# Nanobody replacements against a Giovannonibacteria protein

The starting design was a 126-residue nanobody directed at an ATPase/histidine kinase/DNA gyrase B/HSP90 domain protein from Candidatus Giovannonibacteria, possibly just one domain of it. The structures and binding effects described here, however believable, were computed and not measured.

Target sequence: MKKILIIDDDRDFSRLLIGLLSKKYKIFAAYDGEEGLLKTNEIKPDLIILDLKMPKMNGIEFLKKIQTGNQTGELPIPILIVSNLDDTEKISEGIALGVRGYIIKSEENFLTIEQDIDRILL

Starting nanobody: QVQLQESGGGLVAAGGSLRLSCAASGNTSSINAMGWYRQAPGKERELVASIPISGSTIYADSVKGRFTISRDNAKNTVYLAMASLKPEDTAVYYCAANAPPEGSSRKWLVLFEVYWGQGTQVTVSS

Co-folded model of the target and the binder:
């Protein structure tokens, strides 16, 4: 069963994603970037869903620390960042750090999220 | 989609300088970031520098202060100015661009692909 780590200080959003994905995937949660780094190393997830705005260590700082491994032009683990559209600079910086894509939190319809995650994870 | 052509590689003595260029063509309006990666013999490809369409440039710690990435938006071209070159900078340097694939984006999930140039050799002699 493929493993997904959600790194987001918004517990309600994490709970929503767990409800949508837990029938098919093993879901883990971290609630700040420092916990996220520890759990990334411990769990070795197949996908990370990462919020950009978090206390202690924000998502861009998390991405920079993960980038220190060997790469084929992408991060060692595929990462989808989550964002409101208001932070276009942080989204662009995440893409420059090699994230696989982004999720817009303000959209109402997540009906295709499992299909999109399946295409990333095969 | 997006095609990338690197130039400017070559042989240079330690302490020397080189300037790499990468020209993008095709669907360049969709590019969100461009950058440089390098692969030394027997090693994995690594990020050197990247410049997003907005926000801050990114440098690997090993090149910070020695390399400068810049962009000419009118020419869809990025440059890597490399100074104080060391033998460990010897590698094939690849230009990369991050852009969504052609076709429909979802309203709430956007994916990106990485497009690669063919690479240009940089050799730093001692």
């Amino acid at each position: 069963m493929k493993k997904i780590l959600i790194i987001d200080d918004d517990r309600d959003f994490s709970r929503l994603l767990i409800g949508l994905l837990s029938k098919k995937y093993k879901i883990f949660a971290a609630y700040d970037g420092e916990e996220g780094l520890l759990k990334t190393n411990e769990i070795k997830p197949d996908l990370i869903i990462l919020d950009l705005k978090m206390p202690k260590m924000n998502g861009i700082e998390f991405l920079k620390k993960i980038q220190t491994g060997n790469q084929t032009g992408e991060l060692p683990i595929p990462i989808l960042i989550v964002s409101n559209l208001d932070d276009t600079e942080k989204i662009s910086e995440g893409i420059a750090l090699g994230v696989r894509g982004y999720i817009i939190k303000s959209e109402e319809n997540f009906l295709t999220i499992e299909q999109d995650i399946d295409r990333i994870l095969l | 989609q997006v095609q990338l052509q690197e130039s400017g590689g070559g042989l240079v003595a330690a302490g020397g300088s080189l300037r790499l260029s990468c020209a993008a063509s095709g669907n360049t309006s969709s590019i969100n970031a461009m950058g440089w990666y390098r692969q030394a013999p027997g090693k994995e490809r690594e990020l050197v520098a990247s410049i997003p369409i907005s926000g801050s440039t990114i440098y690997a710690d090993s090149v910070k202060g020695r390399f400068t990435i810049s962009r000419d938006n009118a020419k869809n071209t990025v440059y890597l100015a490399m100074a104080s070159l060391k033998p460990e900078d010897t590698a094939v340097y690849y230009c990369a661009a991050n852009a969504p694939p052609e076709g429909s984006s979802r309203k709430w999930l956007v994916l990106f692909e990485v497009y690669w140039g063919q690479g240009t050799q940089v050799t730093v002699s001692s």

Numbering runs sequentially along each chain and follows no antibody scheme. The nanobody's CDR1 and CDR2 loops sat on the target helix carrying Ser92, Glu93, Ile95 and Ala96. CDR3 ran alongside a target strand, where the binder's Trp108, Val110 and Phe112 made backbone hydrogen bonds to Ile104, Tyr102 and Arg100, respectively. The binder's Arg106 formed a salt bridge with target Asp116, and framework residues met the target loop around Thr72. This design served as the first lead.

## Round 1: I53L and I58F

With I53L and I58F in CDR2, predicted affinity stayed about level, and the current lead was kept. Binder residue 53 only grazed target Ser92, whether isoleucine or leucine. Ile58 had rested on the target's Ala96 and Leu97, while Phe58 kept Leu97 and exchanged Ala96 for Lys64. One hydrophobic side chain seemed able to stand in for another here.

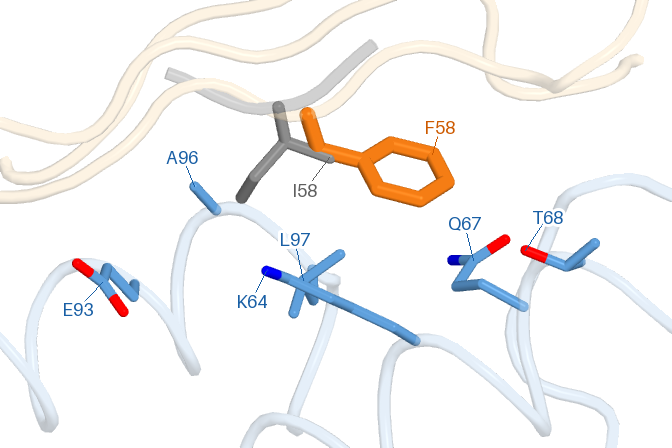
I58F near target Lys64, Ala96 and Leu97, with the old side chain gray, the new one orange and target residues blue. Here and below, any dashes link polar atoms that lie close in one sampled model; the text goes by what most predictions agree on, which may be fewer bonds.

## Round 2: S50L and F112W

S50L and F112W sent computed binding sharply down. The variant could not be placed reliably, so its contacts were unknown. In the current lead, Ser50 hydrogen-bonded to the backbone of target Ala96, and Phe112 lay against target Ile95 and Tyr102. Leucine cannot make that side-chain bond and tryptophan needs more room, so either could have been responsible.

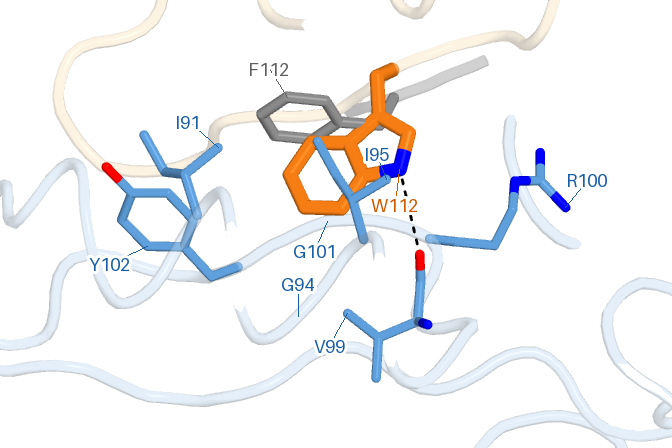
F112W with target Ile95, Arg100 and Tyr102.

## Round 3: A33V and P52I

Predicted affinity fell steeply after A33V and P52I, and no trustworthy pose emerged. The binder's Ala33 had touched target Ile95 and Ala96, while Pro52 had fitted against Ser92, Glu93 and Ala96. Larger, branched side chains may have crowded this helix, although the two replacements could not be judged separately.

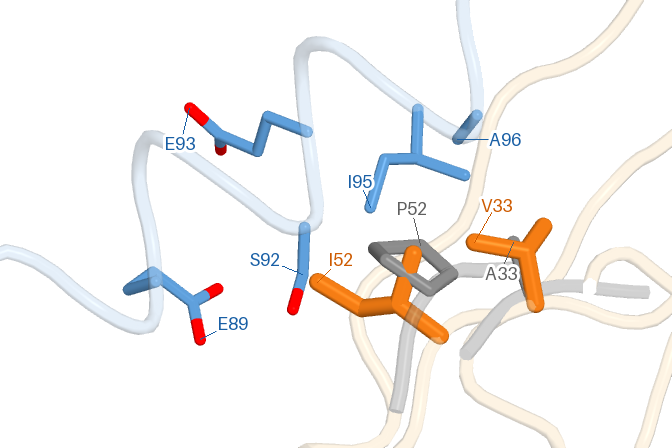
P52I and A33V beside target Ser92, Glu93, Ile95 and Ala96.

## Round 4: N98D

The single CDR3 replacement N98D drove computed binding far down and left the pose uncertain. The binder's Asn98 had rested on target Ile95. Aspartate is nearly the same shape, but it is charged and lacks the amide's hydrogen-bond donor. Burying that charge beside a hydrophobic residue was a plausible cost.

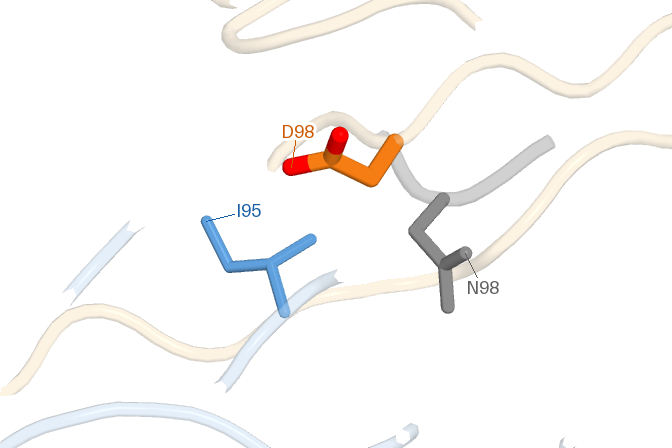
N98D next to target Ile95.

## Round 5: V110T

V110T left predicted affinity essentially unchanged and was not adopted. Like valine, the binder's Thr110 lay against target Tyr102 and paired with its backbone. It added another hydrogen bond to that residue, while the bond from binder Asn32 to target Ser92 disappeared. An extra hydrogen bond need not pay, since a polar group must give up water to form it.

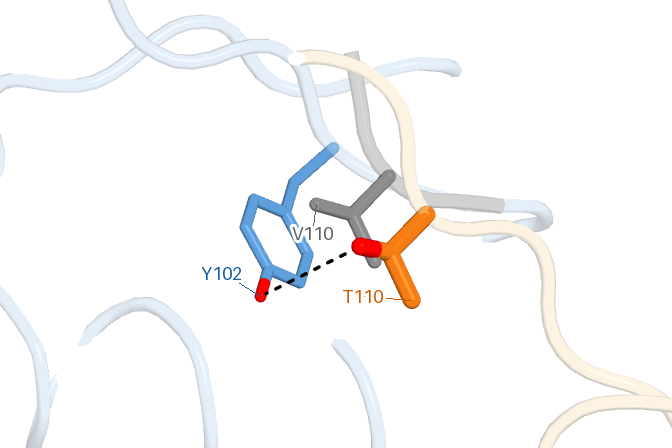
V110T alongside target Tyr102.

## Round 6: G55Y and I58E

Under G55Y and I58E, computed binding went down heavily, with no dependable pose. The binder's Gly55 had been at the fringe of target Glu89 and Glu93, and Ile58 had covered Ala96 and Leu97. Glutamate would bring charge to that hydrophobic patch, while tyrosine might strain a turn suited to glycine. Either explanation remained possible.

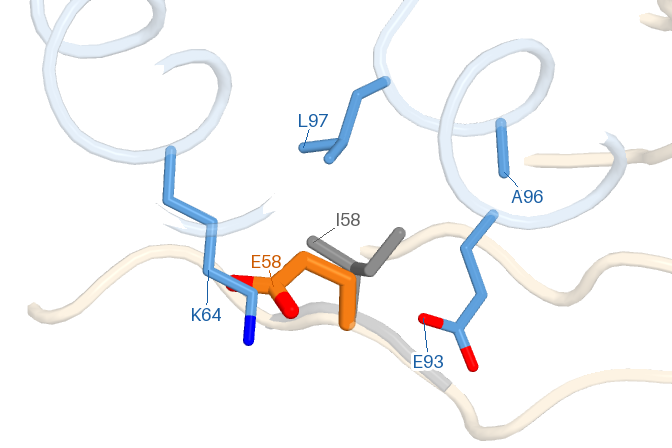
I58E laid onto the earlier design's pose, with target Lys64, Glu93, Ala96 and Leu97.

## Round 7: V114K

V114K raised predicted affinity, and the variant became the current lead. The binder's Val114 had brushed target Gly73 and Glu74, and Lys114 made only slight contact with Glu74. In the framework, Glu44 gained contact with target Thr72 and Trp116 lost it with Gly73. These small shifts hardly explained the gain, though attraction between the lysine and the acidic Glu74 may have helped.

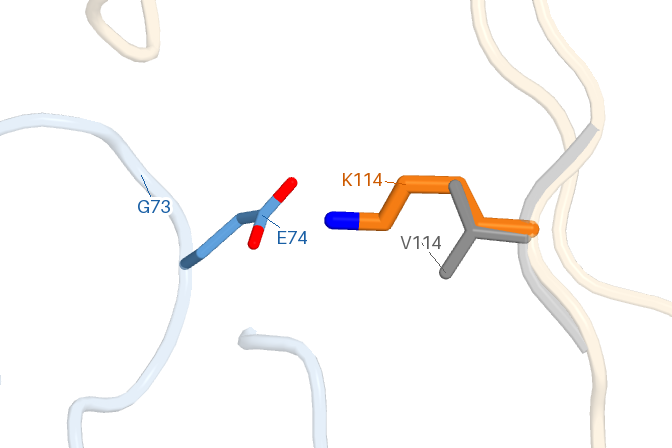
V114K near target Gly73 and Glu74.

## Round 8: P52T and V110T

Combining P52T with V110T brought a large fall in predicted affinity, and the model found no convincing pose. V110T alone had been neutral on the previous lead, so suspicion fell mainly on the loss of binder Pro52. Its compact, rigid ring may have shaped CDR2 against the target helix, which would also fit round 3.

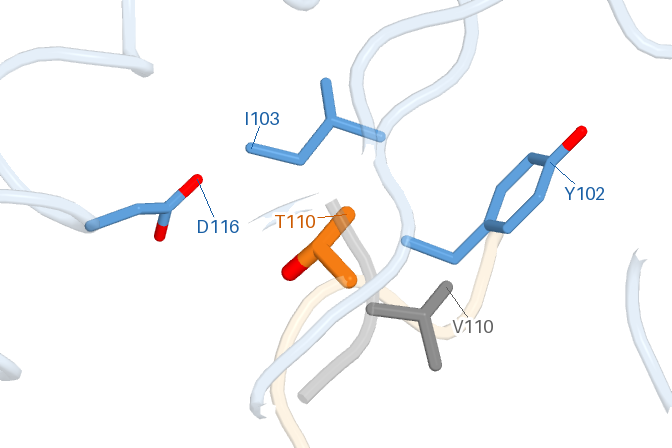
V110T with target Tyr102, Ile103 and Asp116.

## Round 9: P101M and L109S

Computed binding went down with P101M and L109S, so the current lead stood. The binder's Pro101 had made no stable contact, and Met101 only skimmed target Arg100 and Arg119. Leu109 had reached target Leu80, Ile103 and Asp116, whereas Ser109 kept Ile103, hydrogen-bonded to Asp116 and lost Leu80. Binder Trp108 also slipped off target Glu107 and Thr112. In this setting, the new contacts apparently did not repay the lost packing.

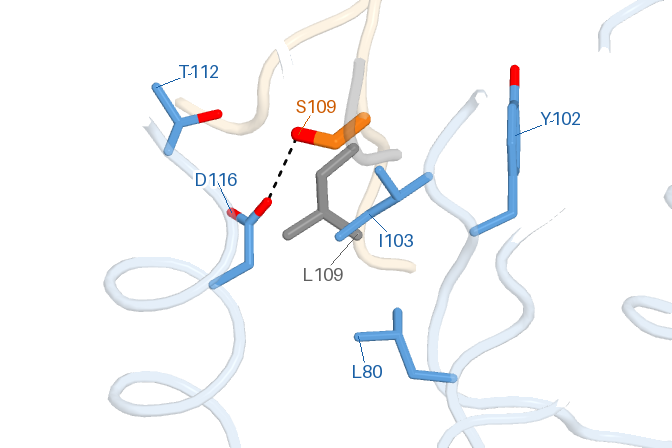
L109S among target Leu80, Ile103 and Asp116.

## Round 10: L109K and F112I

L109K together with F112I lowered predicted affinity. The binder's Lys109 gave up target Leu80 but gained a salt bridge to Asp116 and a hydrogen bond to Thr112. Meanwhile, binder Arg106 lost its own bridge to Asp116, so one ion pair simply replaced another. Binder Ile112 retained target Ile95 and the backbone pairing with Arg100, but left Tyr102. Which replacement caused the decline was unresolved.

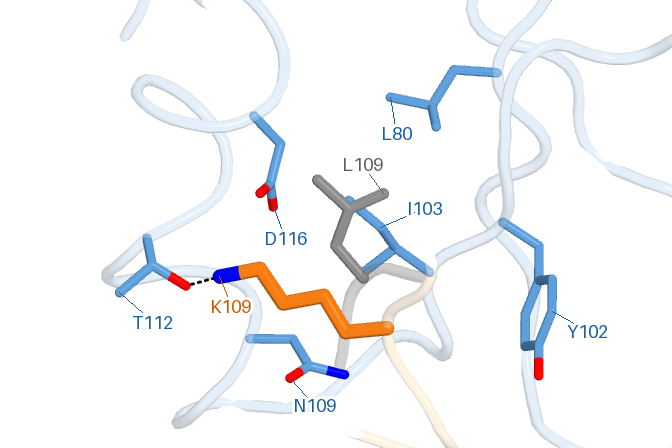
L109K with target Leu80, Ile103, Thr112 and Asp116.

## Round 11: K107S and F112I

With K107S and F112I, computed binding went up, making this the current lead, with V114K retained. Binder residue 107 was peripheral as either lysine or serine. Ile112 again held target Ile95 and paired with Arg100 without packing on Tyr102. The framework gained contacts with target Thr72 and Glu74, although binder Arg106 lost its salt bridge. Isoleucine suits an extended backbone, but neither replacement could be credited alone.

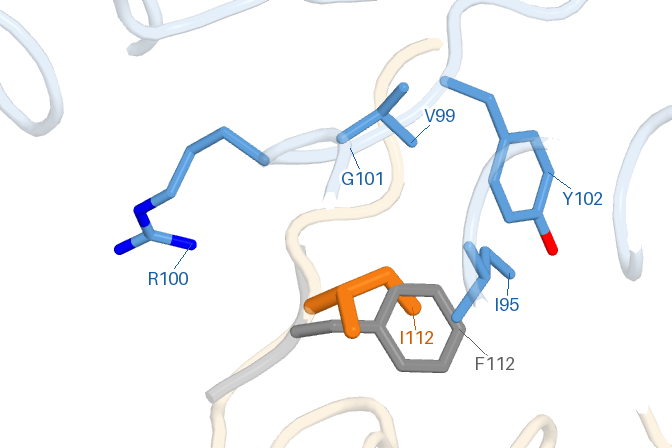
F112I beside target Ile95, Arg100 and Tyr102.

## Round 12: G55H and W108N

Predicted affinity fell a long way with G55H and W108N. The binder's His55 found no lasting partner. Trp108 had spread across target Ile103, Glu108, Asn109 and Ile113 and paired with the backbone of Ile104, whereas Asn108 kept only target Asn109. Losing the broad aromatic surface was a likely cause, though the glycine replacement may have contributed.

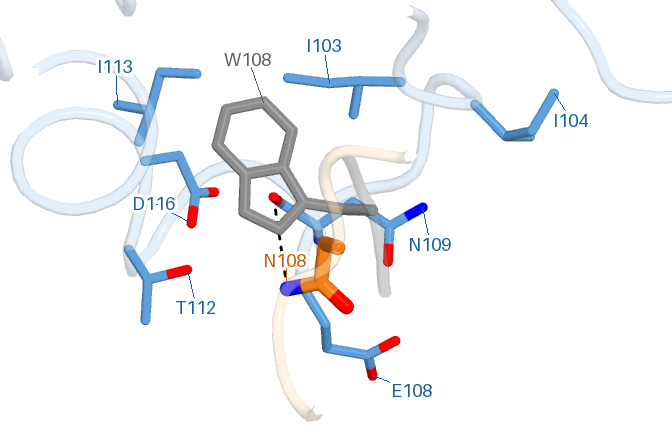
W108N with target Ile103, Ile104, Asn109 and Ile113.

## Round 13: I58T and L109Y

I58T and L109Y took computed binding down substantially. The binder's Thr58 no longer covered target Ala96 and scarcely reached Leu97. Tyr109 abandoned the leucine's contacts with target Leu80 and Asp116 and paired with Tyr102 instead, suggesting that CDR3 had shifted along the strand. The binder's Lys114 also lost the salt bridge it made with target Glu74 in the current lead.

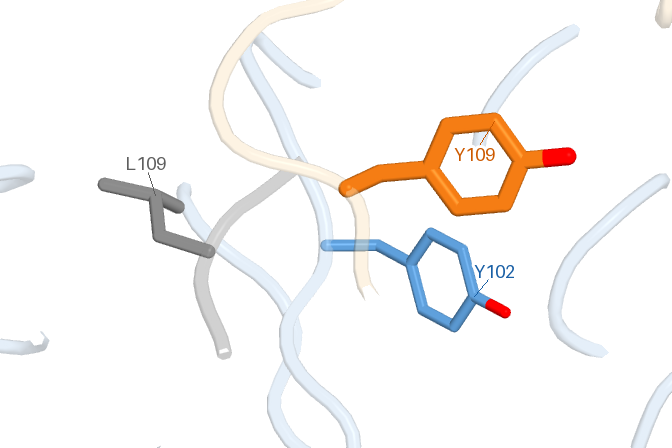
L109Y by target Tyr102, with the old binder laid onto the new pose.

## Round 14: S54K and N98T

After S54K and N98T, predicted affinity fell markedly. The binder's Lys54 lay against target Glu89, which serine had only approached, but formed no salt bridge. Thr98 largely lost the asparagine's contact with target Ile95. Together with round 4, this suggested a specific need for asparagine, although S54K was not tested separately.

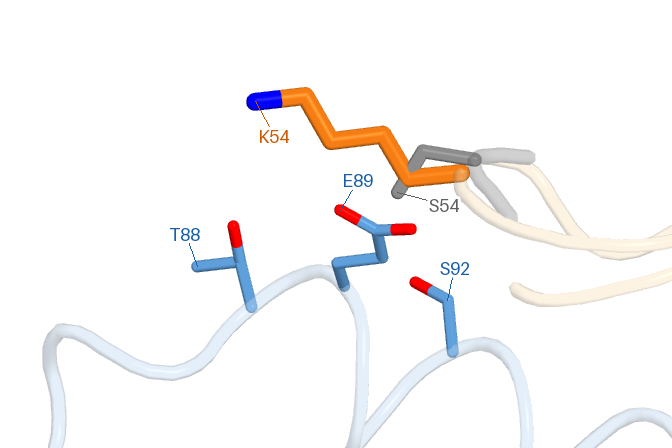
S54K near target Thr88, Glu89 and Ser92.

## Round 15: I112E and K114R

Computed binding went far down with I112E and K114R. The binder's Glu112 preserved the backbone bonds to target Arg100 but placed a charge against Ile95. Arg114, though still positive, lost the lysine's salt bridge to target Glu74 and only brushed Gly98. Both changes could have been costly, and intact backbone bonds did not offset them.

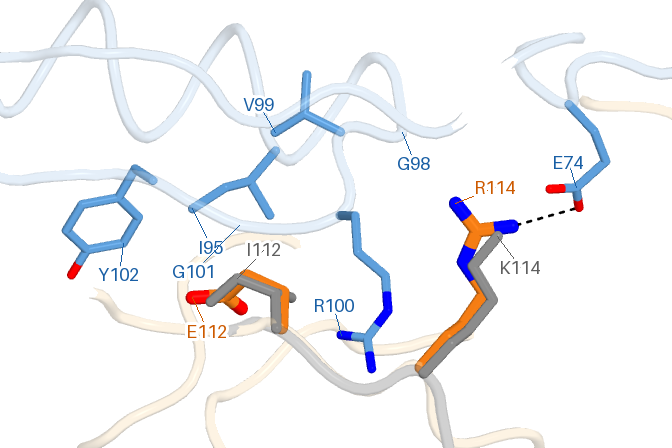
I112E and K114R with target Glu74, Ile95, Gly98 and Arg100.

## Round 16: P101M and L109S

P101M and L109S, now tried on the current lead, raised predicted affinity and were kept. The binder's Met101 stayed marginal, near target Arg100, and Ser109 again traded Leu80 packing for a hydrogen bond to Asp116. This time binder Arg106 regained its bridge to Asp116, Gly103 bonded to target Arg119, and Asn98 bonded to the backbone of target Ile95, while some framework contacts faded. The background differed from round 9 only by K107S and F112I, so the pair's value apparently depended on the rest of CDR3.

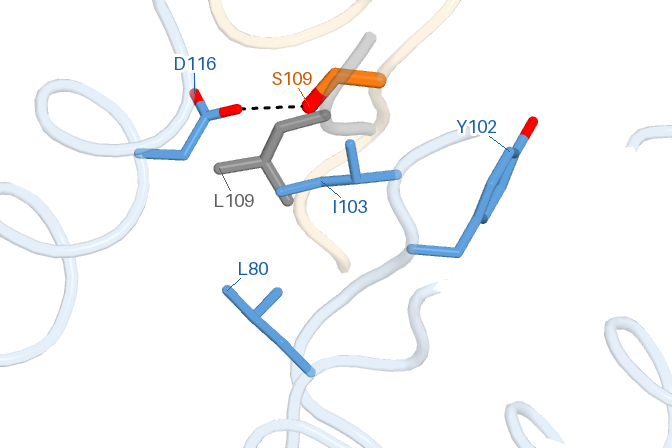
L109S with target Leu80, Tyr102, Ile103 and Asp116.

## The resulting design

The round 16 variant was the best overall, carrying P101M, K107S, L109S, F112I and V114K, all in CDR3. Its predicted affinity was far above that of the start, and its interface was modelled with confidence.

Final nanobody: QVQLQESGGGLVAAGGSLRLSCAASGNTSSINAMGWYRQAPGKERELVASIPISGSTIYADSVKGRFTISRDNAKNTVYLAMASLKPEDTAVYYCAANAPMEGSSRSWSVLIEKYWGQGTQVTVSS

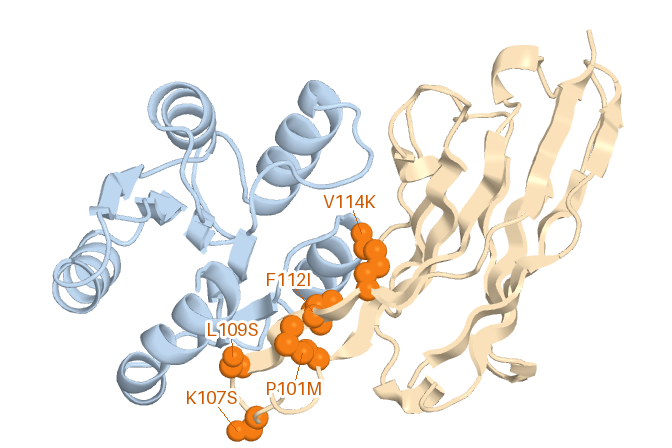
The whole final complex, with the target pale blue, the binder pale orange and side chains that differ from the start as orange spheres.

## What this target wants from a binder

At the target helix around Ile95 and Ala96, the predictions favored compact binder residues (Ala33, Ser50 and Pro52), the neutral amide of Asn98, and a hydrophobic side chain at position 58. Along the target strand, they favored backbone pairing through binder positions 108, 110 and 112, with a broad aromatic at 108, valine or threonine at 110, and a moderately sized hydrophobic residue at 112.

Target Asp116 was best served by binder Arg106 and Ser109, though serine was favored only with Ser107 and Ile112 present and was always accompanied by Met101. Lysine at binder position 114, near target Glu74, gave the only predicted gain traced to a single replacement, although that contact was not consistent.

The predictions argued against negative charge at binder positions 58, 98 and 112, added bulk against the helix, replacing Gly55, shrinking Trp108, and lysine or tyrosine at 109. Apart from N98D, these warnings came from paired replacements and remain tentative.